# Substitutions in a minibinder against XisI

The target is the XisI protein from the Terrabacteria group.

Target sequence: MDRLAKYRQIVRTFLMEYSKTKPINDDIEIQVLFDTEHDHYQIVDLGWDGHNRIYSCPIHLDIRDGKVWIQRNQTDELIAQELVLMGVAREDIVLGLQPPYARQFTSYGVA

Starting binder sequence: MLSEEEFKKEAKKIINEMEEVVKKREKPNEEVDLNFEIIKRMKKKVESLPAKEFEPFIIILKKFLKKLKNQ

All structures and binding changes described here are computed predictions rather than measurements.

## 1. K63F

Following K63F, the complex shows impaired predicted binding. In the binder's third helix, both lysine and phenylalanine rest against target Tyr101 and hydrogen-bond to it through their backbone, so the contacts do not explain the loss. The starting design remains the current lead.

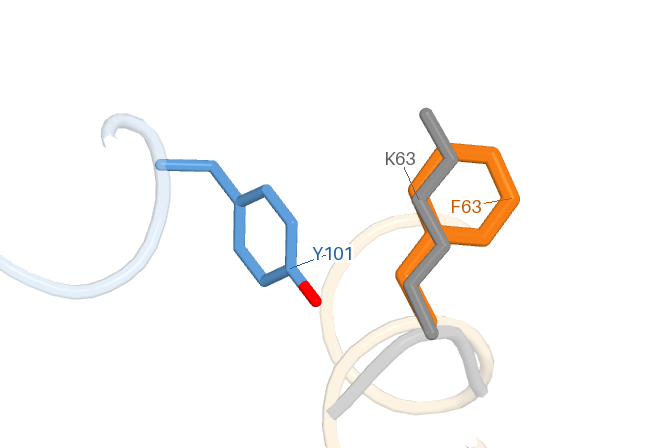
K63F beside target Tyr101, with the old side chain gray, the new one orange and the target blue. Only one of the repeated predictions is pictured each time, with dashes for its possible hydrogen bonds; a bond that most other predictions lack is treated as absent in the text.

## 2. E31Q

For the E31Q candidate, predicted affinity rises sharply. Glu31, in the binder's second helix, only grazes target Leu97 and Gln98, whereas glutamine packs against the first and hydrogen-bonds to the second. A neutral amide can donate hydrogen bonds and probably costs less to bury than a carboxylate. This candidate becomes the current lead.

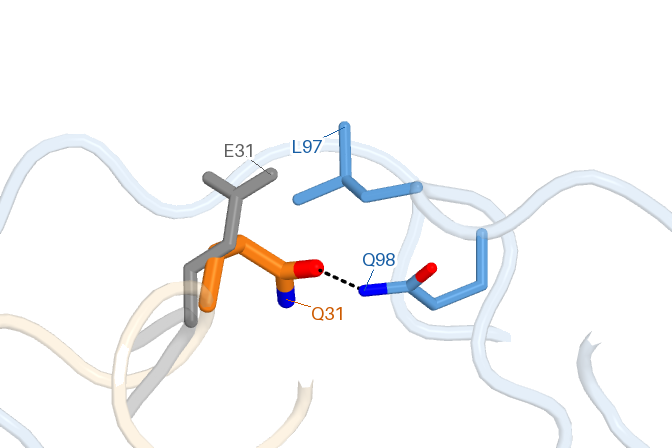
E31Q with target Leu97 and Gln98.

## 3. K67F

K67F is expected to leave the binder holding the target more tightly. This third-helix position gives up a hydrogen bond to target Gln98 but stays against Pro99, whose ring plausibly suits an aromatic partner. Binder Ile38, Lys45 and Ile60 also gain contacts with target Ala102, Phe105 and Tyr101, respectively. The substitution is kept.

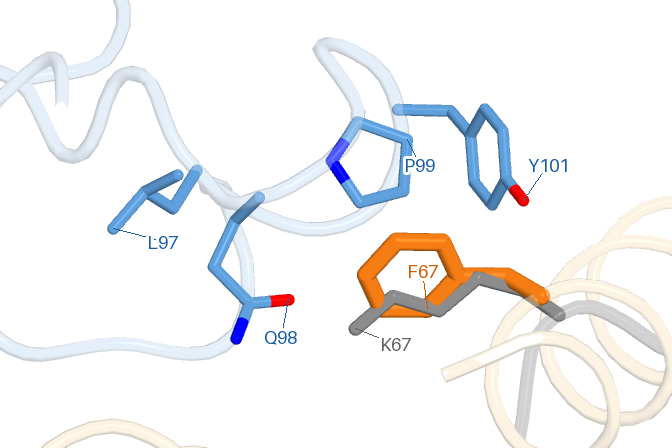
K67F with target Leu97, Gln98, Pro99 and Tyr101.

## 4. E26D+N29P+L34I+F64Y

In a word, the prediction for E26D+N29P+L34I+F64Y is better. Binder Tyr64 retains phenylalanine's contacts with target Pro99, Tyr101 and Ala102 and adds a hydrogen bond to Gln98, while binder Gln31 loses its own bond to that residue. Binder Ile34 stays on target Leu95 and exchanges Tyr108 for Gln98.

Near the start of the second helix, binder Pro29 and Pro28 now meet target Asp76 and Gln74, respectively; Asp26, in the binder's loop, makes no lasting contact. No single substitution can be credited, and all four pass into the current lead.

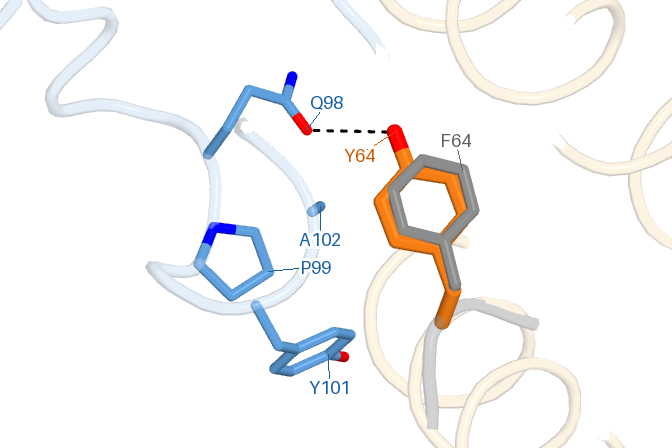
F64Y with target Gln98, Pro99, Tyr101 and Ala102.

## 5. P29K+N35S+R41K+F57E

Following P29K+N35S+R41K+F57E, modelled binding weakens. Binder residue 29 shifts from target Asp76 to Leu78, and residue 35 loses its hydrogen bond to target Gln98. Binder Lys41 keeps target Phe105 but not Thr106 or Ser107, while binder Glu57 loses Phe105 altogether. Replacing an aromatic neighbour of that ring with a charge may be costly, though the effect is not isolated. The current lead stands.

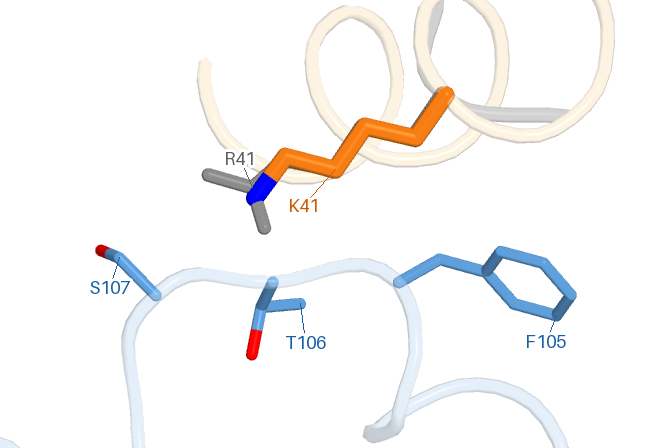
R41K with target Phe105, Thr106 and Ser107.

## 6. N35S

For N35S alone, predicted affinity stays about level with the current lead. The shorter serine in the second helix scarcely reaches target Gln98, suggesting that asparagine's hydrogen bond is dispensable. The binder retains Asn35.

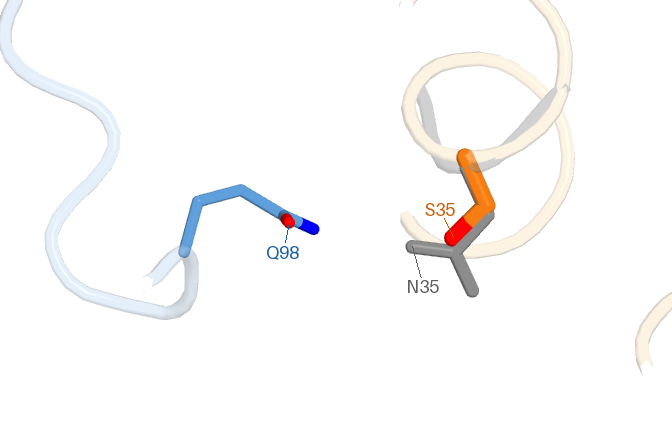
N35S with target Gln98.

## 7. R41N

R41N is expected to leave binding about as tight as before. From the second helix, arginine lies along target Phe105, Thr106 and Ser107 and bonds to the Thr106 backbone. Asparagine contacts only Phe105 but bonds to its backbone, which may compensate for the shorter reach. The substitution is not adopted.

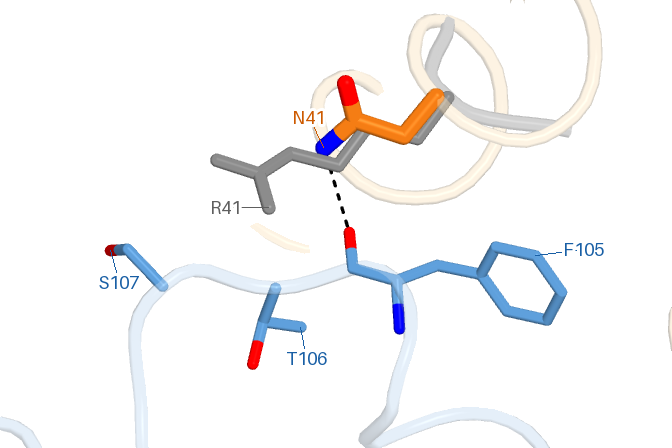
R41N with target Phe105, Thr106 and Ser107.

## 8. P28V+E30T+E37V+Y64T

In brief, the prediction for P28V+E30T+E37V+Y64T is far worse. Binder Glu30 hydrogen-bonds to target Asn73 and the backbone of Ile79 and Ala80; threonine merely rests on Asp76. Binder Val28 loses target Gln74, and binder Val37 cannot keep glutamate's bond to the target's Ser107 backbone. Binder Thr64 only brushes target Tyr101, giving up tyrosine's packing and hydrogen bonds. These losses may share the blame, and the candidate is discarded.

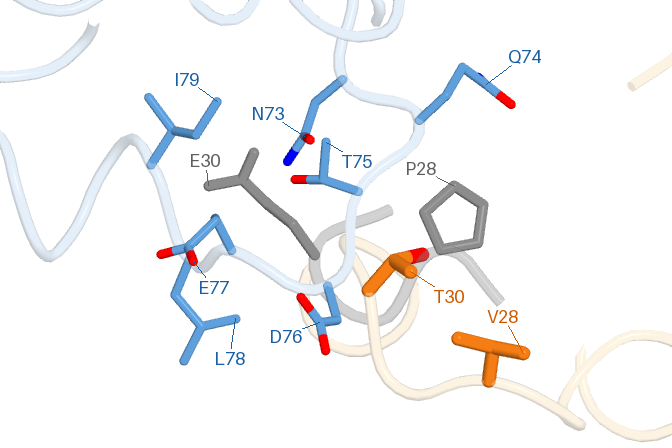
E30T and P28V with the target stretch from Asn73 to Ile79.

## 9. I38T+R41I+M42T+F67Y

Following I38T+R41I+M42T+F67Y, predicted binding is impaired. All three second-helix positions still touch target Phe105. Binder Thr38 bonds to its backbone but loses target Gln98 and Thr106, and binder Ile41 lacks arginine's hydrogen bond. Binder Tyr67 adds bonds to target Gln98 and the Leu97 backbone. One reading is that new hydrogen bonds cannot repay the thinner nonpolar cover around target Phe105. The current lead is unchanged.

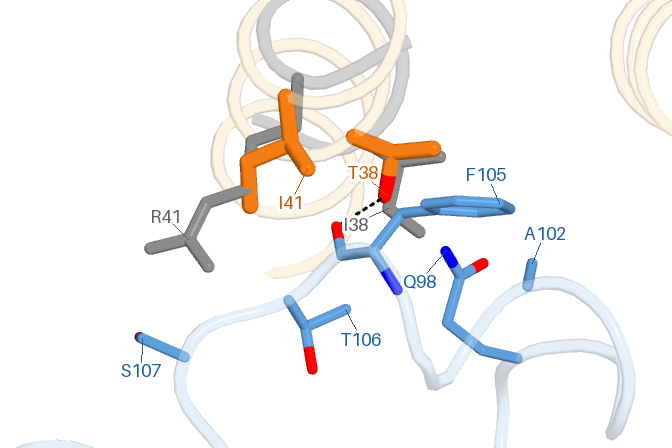
I38T and R41I with target Gln98, Ala102, Phe105, Thr106 and Ser107.

## 10. K62Y

For the K62Y candidate, computed affinity stays roughly level. Neither side chain at this third-helix position engages the target steadily, and lysine is retained.

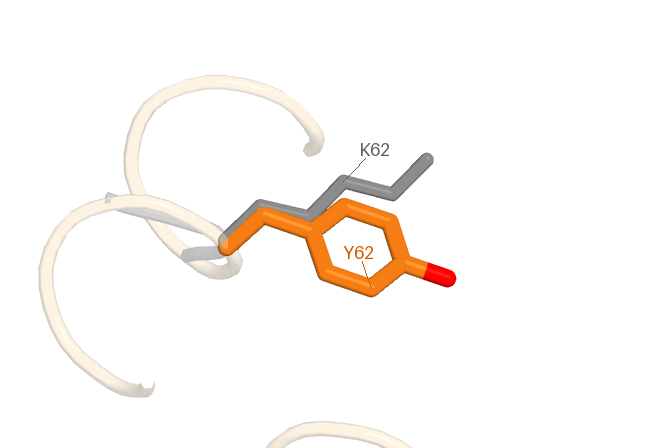
K62Y, with no target residue near enough to draw.

## 11. K63D

K63D is predicted to leave the binder attached about as tightly. Aspartate preserves the packing on target Tyr101 and the bond to it from the binder's backbone, although binder Gln31 slips off target Leu97. Charge seems to matter little here. The substitution is not kept.

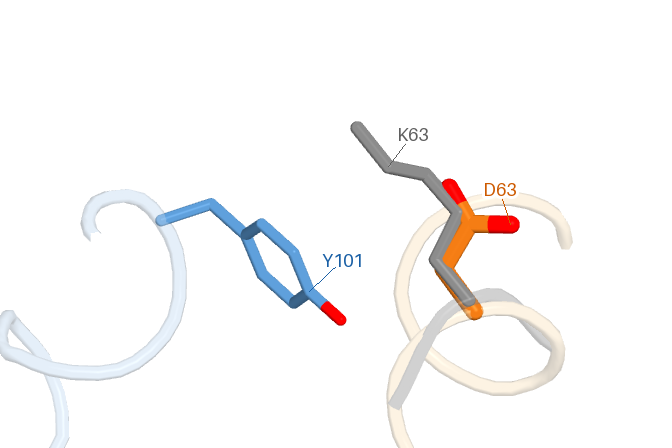
K63D with target Tyr101.

## 12. K27M+K43R+K63D+F67W

The computed effect of K27M+K43R+K63D+F67W is essentially neutral. Binder Met27 and Arg43 have no steady target partner, and Asp63 still lies against target Tyr101, now without the hydrogen bond. Binder Trp67 spans target Gln98 and Pro99, so a larger ring appears to fit without evident benefit. None is carried forward.

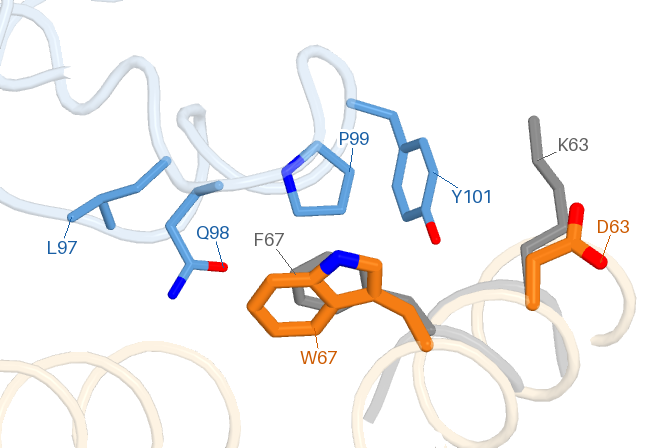
F67W and K63D with target Leu97, Gln98, Pro99 and Tyr101.

## 13. E30L+I34H+N35K+K63L

Following E30L+I34H+N35K+K63L, modelled binding is severely impaired. Binder Leu30 cannot reproduce glutamate's hydrogen bonds and loses steady contact. Binder His34 touches target Leu95 and Tyr108 rather than Leu95 and Gln98. Binder Lys35 forfeits the bond to target Gln98, while position 63 keeps its contacts.

The binder also appears to shift, bringing its Val32 against target Asp76 and Leu78. Losing binder Glu30, as in candidate 8, is a plausible but unisolated cause. The current lead stands.

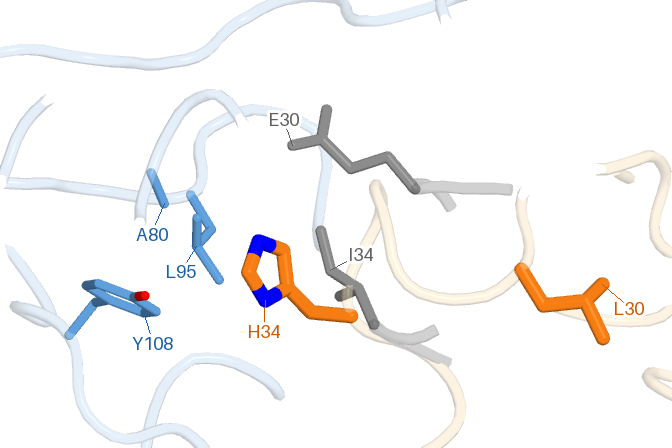
E30L and I34H with target Ala80, Leu95 and Tyr108, the old binder superimposed on the new pose.

## 14. M18I

For the M18I candidate, predicted affinity holds about steady. This first-helix position has no lasting target contact before or after. Binder Glu37 gains a bond to target Ser107 and binder Ile60 reaches target Phe105, without apparent advantage. Methionine stays.

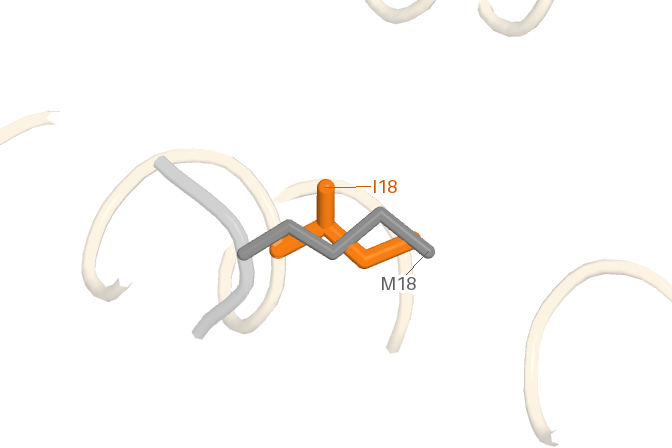
M18I, with no target residue close enough to show.

## 15. Q31N+R41N+K52E+K63N

Q31N+R41N+K52E+K63N is expected to leave binding much as it is. Binder Asn31 only skims target Leu97, where glutamine packs, and binder Asn41 again bonds to the backbone of target Phe105. Binder position 52 remains without steady contact, and position 63 keeps its hold on target Tyr101. Shorter amides seem tolerated, but the candidate is not adopted.

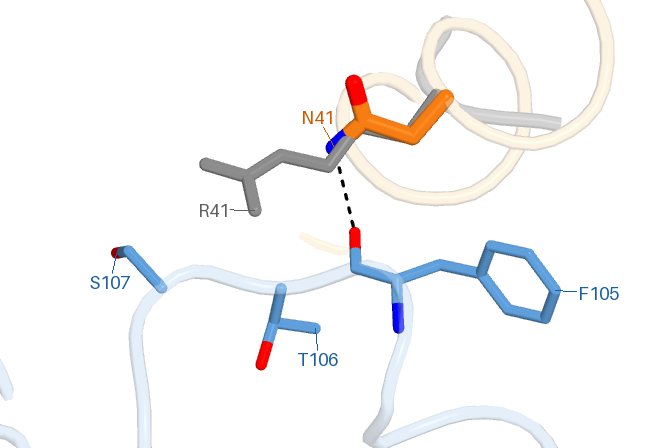
R41N beside target Phe105, Thr106 and Ser107.

## 16. E20A

In a word, the prediction for E20A is neutral. Neither glutamate nor alanine makes sustained target contact from the first helix, and the current lead is retained.

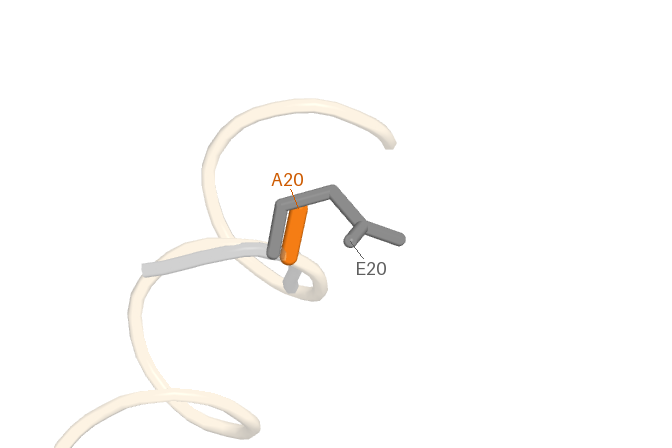
E20A, with no target residue within drawing range.

## What the target asks of a binder

The best design is candidate 4, which carries E26D+N29P+E31Q+L34I+F64Y+K67F and is predicted to bind far better than the starting design.

Final sequence: MLSEEEFKKEAKKIINEMEEVVKKRDKPPEQVDINFEIIKRMKKKVESLPAKEFEPFIIILKKYLKFLKNQ

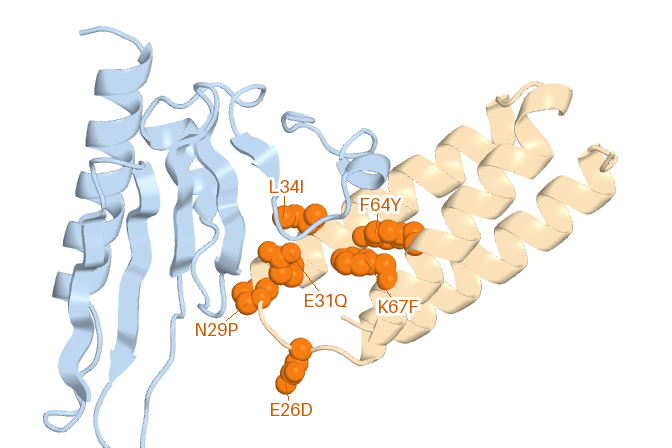
The final complex, with the target pale blue, the binder pale orange and side chains that differ from the start as orange spheres.

The predictions favor an interface carried by the binder's second and third helices. Glutamate at position 30 bonds to target Asn73 and to the backbone of Ile79 and Ala80, where the start of a helix should suit a carboxylate. Position 31, beside target Leu97 and Gln98, instead favors a neutral amide, the largest gain from a single substitution.

Elsewhere they favor nonpolar and aromatic side chains: binder Ile34 on target Leu95, binder Ile38, Met42 and Phe57 around target Phe105, and binder Tyr64 and Phe67 at target Pro99. Binder positions 35 and 41 tolerate serine and asparagine, respectively, and single changes away from the interface achieve little.

The predictions discourage phenylalanine at binder position 63. They also argue against removing the binder's Glu30 or its ring at 64, and against making the nonpolar partners of target Phe105 polar, although these warnings rest on combined substitutions.